The target is D,D-heptose 1,7-bisphosphate phosphatase: MKTLFLDRDGVINKKIENDYVRNWEQFEFLPNVIEALKILNSLFDRIIIVTNQRGIGRKLMTEKDLEVIHKNMLSVLSKENIKIDKIYYCPHDYKKEICNCRKPKIGMALQAKKDFPDIDFRNSIMVGDSLSDIEFGKKLE

The starting nanobody, numbered sequentially along its chain: DVQLVESGGGLVQPGGSLRLSCAASESNFSIHSYAWYRQGPGEQRELVAVIFNNGTTKYADSVKGRFTISRDNAKNMVYLLMSNLRPEDTAVYYCNRLFGGPWGQGTQVTVSS

Predicted complex (target, then binder):
């Protein structure tokens, strides 16, 4: 099974400089994302989003806020016949806590493997916009 | 912001070859995935080939076996080698990030006898 791991911020939606997407009104799809995702649905058996969401650990937003953002994002994508199989997020503030889920650590990929046992990391690709995403991808190889 | 400049298009006879180039002006070129797209007359833009950040490539069925995408991370370049060209390959060809980049002007490829 070919799995695409995909970052959210800076890949699907526009990043907010020195801040976080805290609500749906702040979420803006990047140009060409819908068209890219349609094509990627045909090239991969599974698309899984893995996103660091430190704003939650910093208490600048809640997990419920993130749930609303993702519900609305998925509603838009579903209307375009785009399937996202699962979204994983790391809510932790790395300055206050130790966790295994913040990229480039691979805890979110390991959870995905538990939820989808036929994931083969050797047939997986990670697409992101930062060095932590690249390191995440390399650790899966 | 990223800026992408396509070049290398032209007029070629059926069966001919062209090599397209894409110069990307961005600081973290090697971490991004890139694609070539094309738009024929009266058609929607379609993805032709993808090269991921890890070097893996994928192609549209219509060009598989004839086109080769490659990248040079030292020069911030993406290439598309087109072989055995057909009239239906006539289009404006665009290079872009797989996600979120702006569109350039493209480069025209015309395949005509």
């Amino acid at each position: 099974m070919k799995t695409l791991f995909l970052d959210r911020d800076g890949v699907i939606n526009k990043k907010i400089e020195n801040d976080y997407v805290r609500n749906w009104e702040q979420f803006e799809f990047l140009p060409n994302v819908i068209e890219a995702l349609k094509i990627l649905n045909s090239l991969f058996d599974r698309i899984i989003i893995v996103t660091n969401q430190r704003g939650i650990g910093r208490k600048l937003m809640t997990e419920k806020d993130l749930e609303v953002i993702h519900k609305n994002m998925l509603s838009v994508l579903s209307k375009e016949n785009i399937k996202i199989d699962k979204i994983y997020y790391c809510p932790h503030d790395y300055k206050k806590e130790i966790c295994n889920c913040r990229k480039p650590k691979i805890g979110m990929a390991l959870q995905a493997k538990k939820d989808f046992p036929d994931i083969d990391f050797r047939n997986s690709i990670m697409v992101g916009d930062s060095l932590s995403d690249i390191e995440f991808g390399k650790k899966l190889e | 912001d990223v800026q992408l400049v396509e070049s290398g298009g032209g007029l070629v006879q059926p069966g001919g070859s062209l090599r397209l180039s894409c110069a990307a002006s961005e600081s973290n070129f090697s971490i991004h995935s890139y694609a070539w797209y094309r738009q024929g007359p009266g058609e929607q833009r379609e993805l032709v080939a993808v090269i991921f950040n890890n070097g893996t490539t994928k192609y549209a069925d219509s060009v598989k076996g004839r086109f080769t995408i490659s990248r040079d991370n030292a020069k911030n370049m993406v290439y598309l080698l087109m072989s055995n060209l057909r009239p239906e390959d006539t289009a404006v060809y665009y290079c872009n990030r797989l996600f979120g980049g702006p569109w350039g002007q493209g480069t025209q490829v015309t395949v005509s006898s």

All structures and binding outcomes here are computer predictions, not measurements.

## Mutant 1

The first swaps are Ile31Tyr + Asn53Ser + Lys58Tyr. In CDR1, Ile31 rests on the target's Asp129, Ser130 and Ile134. In CDR2, Asn53 also touches Ile134, while Lys58 lies against target Leu43, close to Lys2.

The combination is predicted to be helpful and becomes the baseline. Tyr31 adds target Leu131 to its contacts, Ser53 only grazes the surface, and Tyr58 keeps Leu43 without putting a positive charge beside Lys2. Wider packing and less repulsion could both contribute.

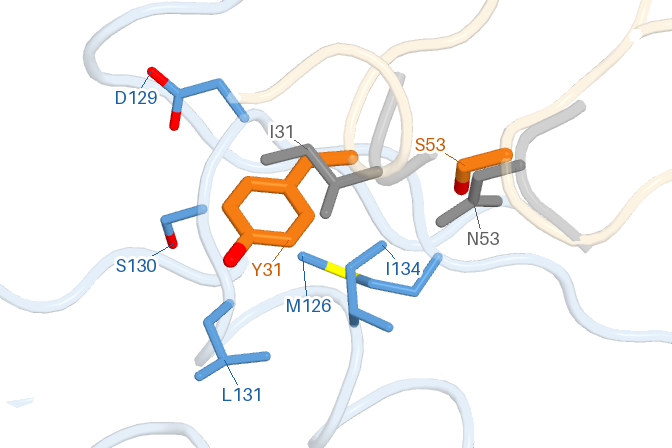
Ile31Tyr and Asn53Ser near target Asp129, Leu131 and Ile134, with old side chains gray, new ones orange and target residues blue. In every panel, a dashed line is a polar contact in that particular model; only those that persist from model to model count as bonds in the text.

## Mutant 2

Phe52Met + Thr56Met changes two CDR2 residues. Phe52 sits on the target's hydrophobic Leu40, Phe44, Ile125 and Val127, and Thr56 touches Ile125.

This mutant is expected to be a stronger binder, so both swaps carry forward. Met52 trades Val127 for Leu43, and Met56 reaches target Lys2, Leu43 and Phe44. The nanobody shifts, bringing its Asn28 and His32 onto target Ile134 and leaving Tyr31 on Ile134 and Lys138. Flexible methionines may let it settle better on this greasy patch.

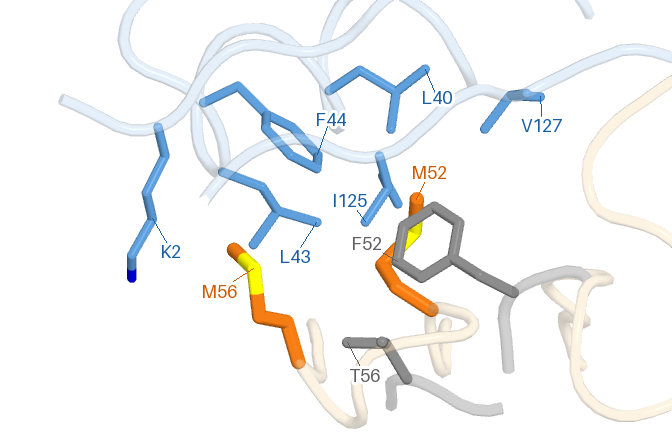
Phe52Met and Thr56Met with target Leu40, Leu43, Phe44 and Ile125.

## Mutant 3

Next is Asn28Gly + Phe99Trp. Asn28 leans on target Ile134, while Phe99 in CDR3 occupies a pocket formed by the target's Leu6, Val11, Val33, Ala36, Leu40 and Val127.

The pair is expected to hurt badly. Gly28 has no lasting contact, and the binder's Tyr58 loses target Leu43. Trp99 keeps the pocket contacts and even hydrogen-bonds to the Val11 backbone. Its larger ring may fit poorly, though the contacts don't show that.

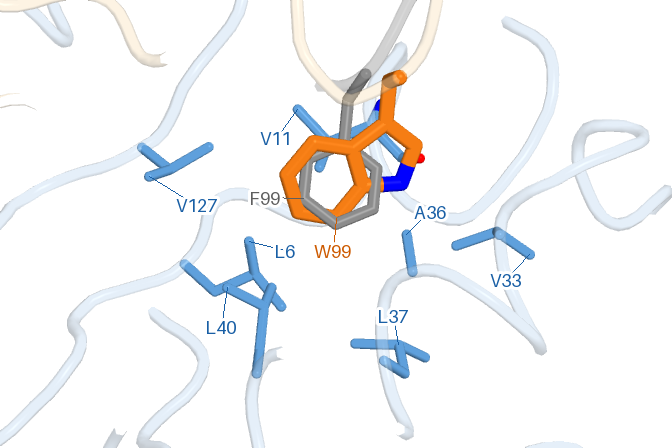
Phe99Trp among target Leu6, Val11, Val33, Leu40 and Val127.

## Mutant 4

In Tyr31Phe + Asn54Ser, the outgoing tyrosine touches target Ile134 and Lys138, and the asparagine, in CDR2, touches Ile125.

The swaps are predicted to be harmless, but the baseline stays. Phe31 holds Ile134 and exchanges Lys138 for Met126 and Asp133, Ser54 keeps Ile125, and the binder's His32 slips off Ile134. The tyrosine hydroxyl seems dispensable.

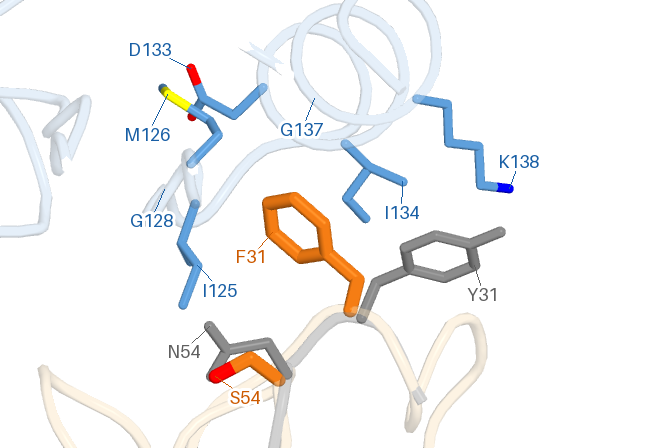
Tyr31Phe and Asn54Ser near target Ile125, Met126, Asp133 and Ile134.

## Mutant 5

Ser53Arg + Arg97Leu replaces two peripheral residues: Ser53 just brushes target Ile125, and Arg97, in CDR3, brushes Asp129.

A weaker binder is expected. Arg53 forms a salt bridge with target Glu141, and Leu97 finds no stable partner. The contacts don't explain the decline, although exposed salt bridges often gain little over contact with water.

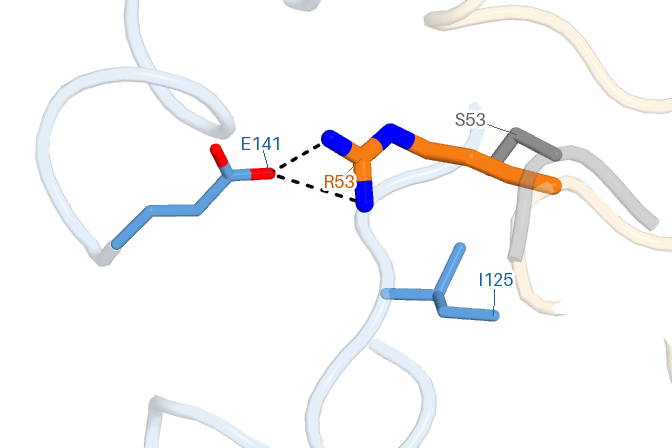
Ser53Arg with target Ile125 and Glu141.

## Mutant 6

This one is Met52Ser + Tyr58Ile + Arg97Gly. Met52 covers the target's Leu40, Leu43, Phe44 and Ile125, Tyr58 lies on helical Ile39 and Leu43, and Arg97 grazes Asp129.

Predicted binding is about unchanged, and nothing is kept. Ser52 retains only Ile125 and Gly97 makes no lasting contact, but the nanobody shifts and Ile58 spreads over target Lys2, Leu43, Phe44, Asn123 and Ile125. Isoleucine may be covering for the missing methionine.

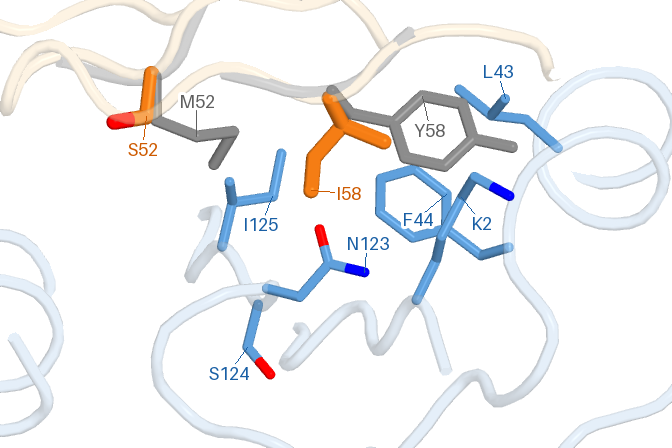
Tyr58Ile and Met52Ser near target Leu43, Phe44 and Ile125, with the old binder laid onto the new pose.

## Mutant 7

Asn28Gly + Tyr58His + Arg97His alters the residues that meet target Ile134, Ile39 and Leu43, and, faintly, Asp129, respectively.

Together they are predicted to be harmless, with no gain to carry forward. His58 preserves both helix contacts, Gly28 skims Ile134, and His97 has no steady partner. Since Gly28 is tolerated here, Trp99 looks the likelier problem in mutant 3.

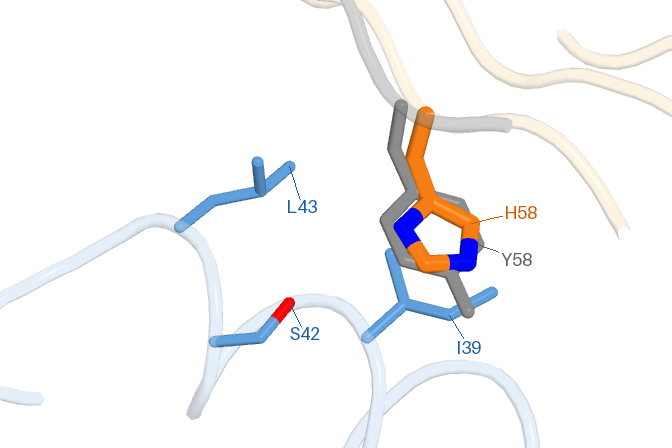
Tyr58His beside target Ile39, Ser42 and Leu43.

## Mutant 8

Tyr31Arg + His32Tyr changes neighbors in CDR1. Both old residues rest on target Ile134, and Tyr31 also reaches Lys138.

This is expected neither to help nor to hurt, leaving the baseline in place. Those contacts survive, and Arg31 adds a salt bridge to target Glu141. As in mutant 5, pairing with Glu141 brings no evident benefit.

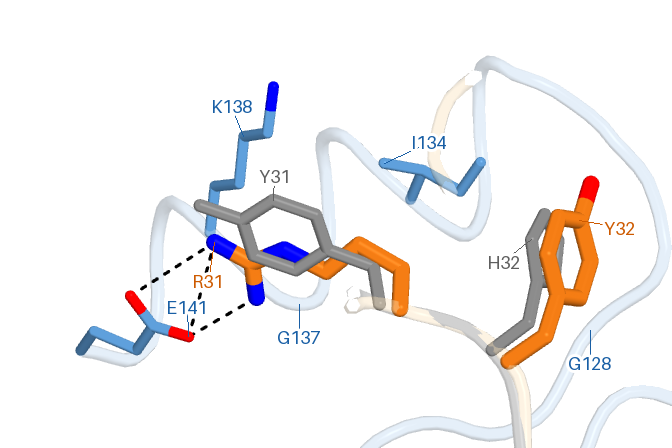
Tyr31Arg and His32Tyr near target Ile134, Lys138 and Glu141.

## Mutant 9

Now take Tyr34Met + Tyr58Asn. Tyr34, in CDR1, has no consistent target contact, while Tyr58 lies on target Ile39 and Leu43.

The pair is expected to help and becomes the new baseline. Asn58 keeps both contacts and adds hydrogen bonds to target Ser42 and the Ile39 backbone. Framework Leu47 gains target Ala36, though framework Glu46 approaches the like-charged Glu35. A short amide plausibly suits this stretch of helix, but Met34, still off the target, could contribute indirectly.

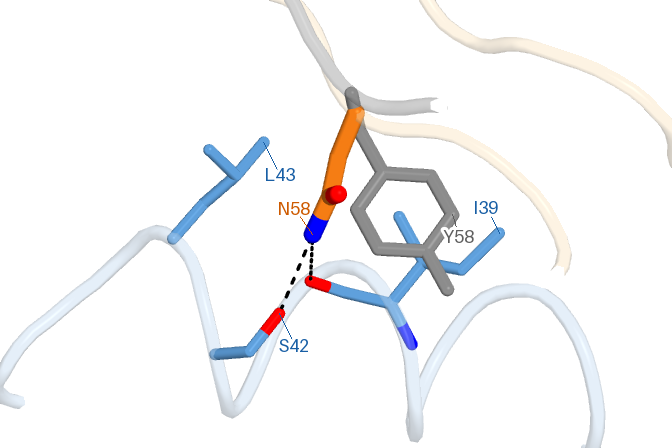
Tyr58Asn against target Ile39, Ser42 and Leu43.

## Mutant 10

With Asn58Tyr + Gly100Arg, the residues replaced are the asparagine bonded to target Ile39 and Ser42 and a CDR3 glycine with no steady contact.

The change is predicted to be harmful. Tyr58 packs against the helix but makes neither hydrogen bond. Arg100 lands on target Asn32, which framework Tyr37 and Arg45 no longer hold. Either loss could matter.

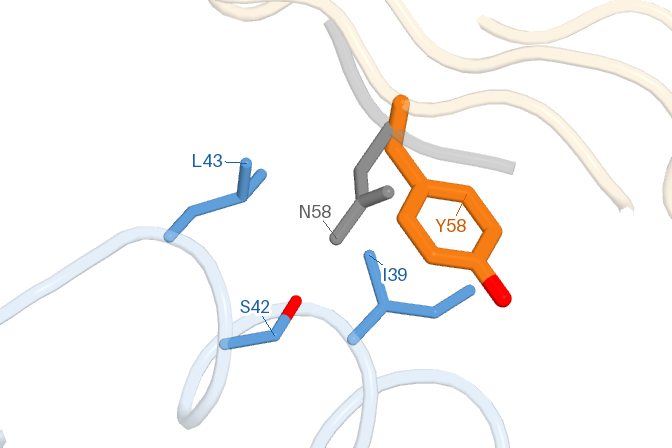
Asn58Tyr with target Ile39, Ser42 and Leu43.

## Mutant 11

Asn28His + Asn54Tyr + Phe99Leu involves all three CDRs. The asparagines touch target Ile134 and Ile125, respectively, and Phe99 fills the hydrophobic pocket.

The result is expected to be a far weaker binder. No reliable pose emerges, so there are no new contacts to inspect. Leucine may underfill the pocket, or tyrosine may crowd position 54.

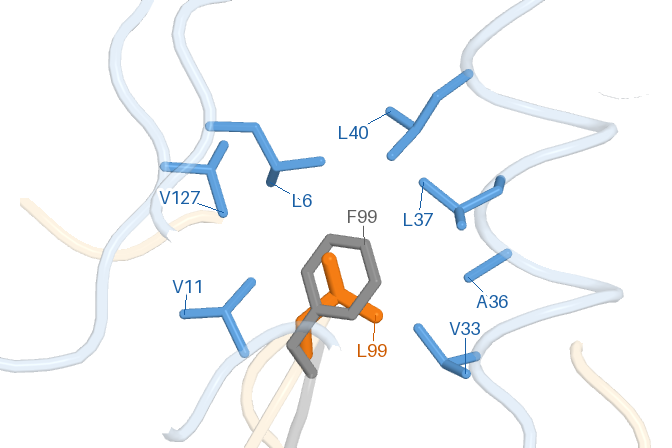
Phe99Leu with target Leu6, Val11, Val33, Leu40 and Val127.

## Mutant 12

Tyr31Arg + Met52Phe replaces the tyrosine on target Ile134 and Lys138 and the methionine on Leu40, Leu43, Phe44 and Ile125.

These swaps are predicted to be very harmful. Phe52 gains Val127 but loses Leu40 and Leu43, and Arg31 sits on Leu131 and Ile134. The nanobody shifts, pulling its Asn28 and His32 off Ile134. Arg31 and Ser52 were each tolerated in earlier combinations, so the rigid ring at 52 is the main suspect.

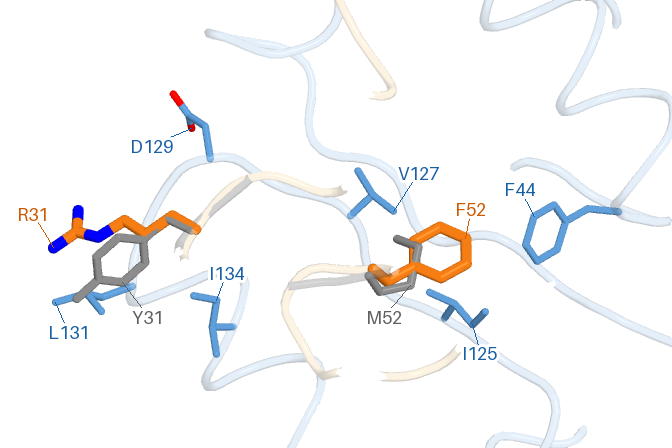
Met52Phe and Tyr31Arg near target Phe44, Val127 and Ile134, with the old binder laid onto the new pose.

## Mutant 13

In His32Leu + Asn54Phe, the starting contacts are His32 on target Ile134 and Asn54 on Ile125.

Expect this pair to hurt considerably. Both contacts remain and Phe54 adds target Phe44, but the binder's Asn58 loses its hydrogen bond to the Ile39 backbone. A ring at 54, also present in mutant 11, may disturb how CDR2 sits, although Leu32 can't be excluded.

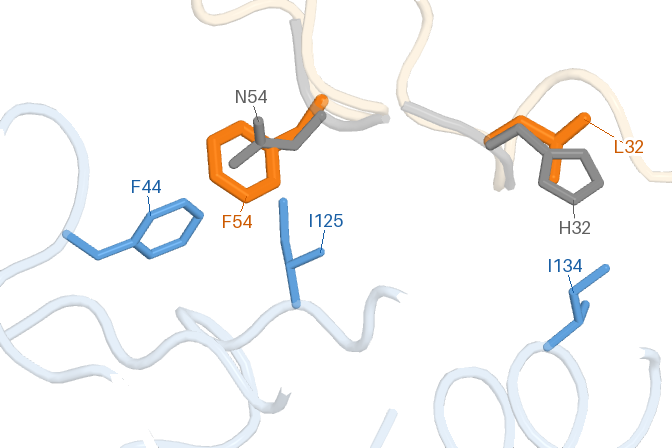
Asn54Phe and His32Leu with target Phe44, Ile125 and Ile134.

## Mutant 14

Asn58Ile + Arg97Gln + Phe99Leu swaps out the helix-bonding asparagine, the arginine skimming target Asp129 and the pocket phenylalanine.

A much weaker binder is expected. Leu99 no longer reaches target Leu6 or Leu40, Ile58 keeps only Ile39 with no hydrogen bonds, and Gln97 has no lasting contact. An underfilled pocket and a looser hold on the helix probably add up.

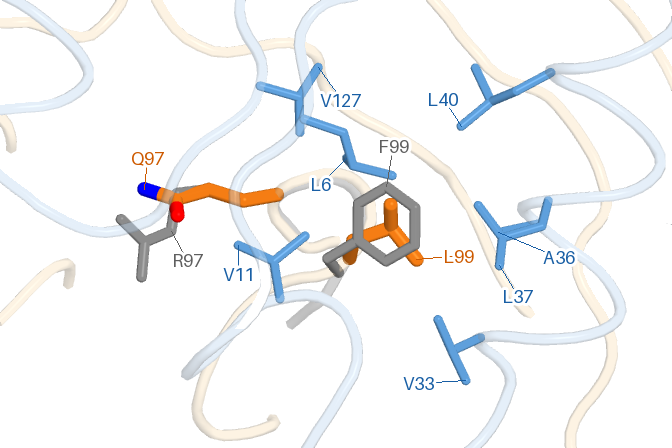
Phe99Leu and Arg97Gln, with target Leu6, Val11, Leu40 and Val127.

## Mutant 15

Here the swaps are Val50Asn + Asn58Leu + Phe99Leu. Val50, in CDR2, rests on target Ile39, Asn58 bonds to the same helix, and Phe99 sits in its pocket.

The trio is predicted to be severely harmful, and no trustworthy pose is found. Leu99 is common to mutants 11, 14 and 15, which suggests the pocket needs the ring. A polar residue facing Ile39 and a nonpolar one at 58 may also cost something.

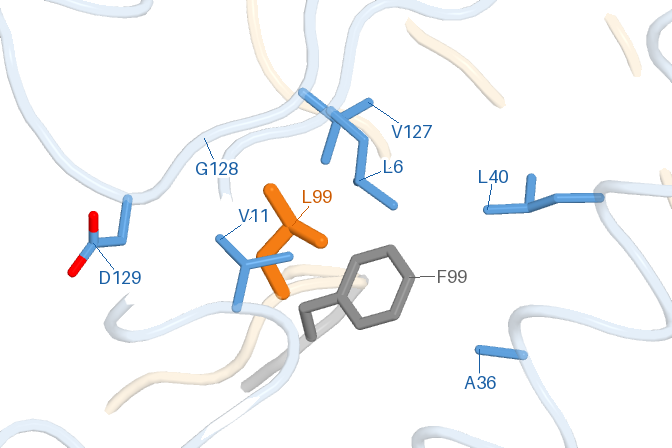
Phe99Leu near target Leu6, Val11 and Leu40, with the mutant laid onto the earlier design's pose.

## Mutant 16

Tyr31Asp + Asn58Tyr removes the ring on target Ile134 and Lys138 and the amide bonded to Ile39 and Ser42.

This mutant is expected to be a weaker binder. Asp31 keeps Ile134 and forms a salt bridge with Lys138, while Tyr58 again packs without hydrogen bonds. The parallel with mutant 10 points to Asn58, though neither tests it alone.

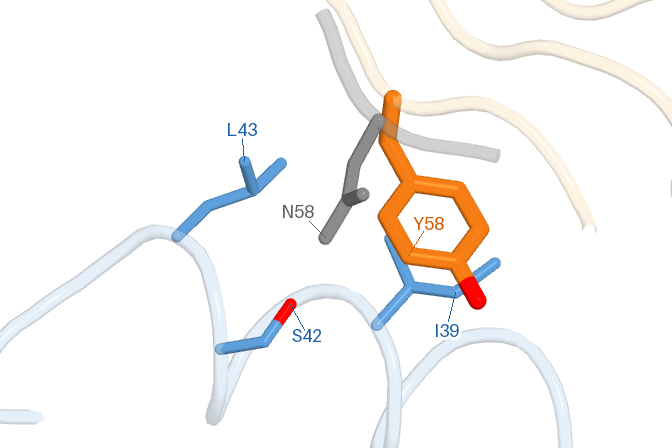
Asn58Tyr next to target Ile39, Ser42 and Leu43.

## What the predictions favor

The best design is mutant 9, predicted to bind far more strongly than the start, with a confidently modelled interface. It carries Ile31Tyr + Tyr34Met + Phe52Met + Asn53Ser + Thr56Met + Lys58Asn.

Final sequence: DVQLVESGGGLVQPGGSLRLSCAASESNFSYHSMAWYRQGPGEQRELVAVIMSNGMTNYADSVKGRFTISRDNAKNMVYLLMSNLRPEDTAVYYCNRLFGGPWGQGTQVTVSS

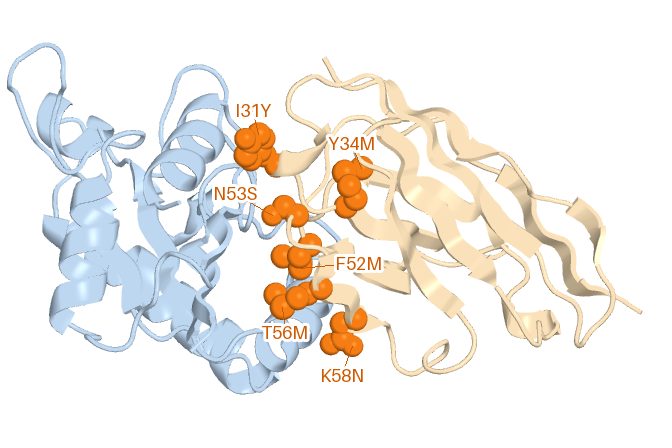
The final complex, with the target pale blue, the binder pale orange and side chains that differ from the start as orange spheres.

No swap was tested alone, so these preferences are inferred. The predictions most clearly favor phenylalanine at binder position 99, in the pocket lined by target Leu6, Val11, Val33, Ala36, Leu40 and Val127. They also favor flexible methionines at 52 and 56 over target Leu43 and Phe44, and asparagine at 58, bonding to Ser42 and the Ile39 backbone. Binder Leu47, Val50 and Leu98 supply hydrophobic packing along that helix. CDR1 covers target Ile134 and tolerates more variety, while position 54 seems to prefer a small polar residue.

The things to avoid are leucine or tryptophan at 99 and, more tentatively, aromatic rings at 52 or 54. Adding salt bridges to target Glu141 or Lys138 brings no predicted gain in any combination tried.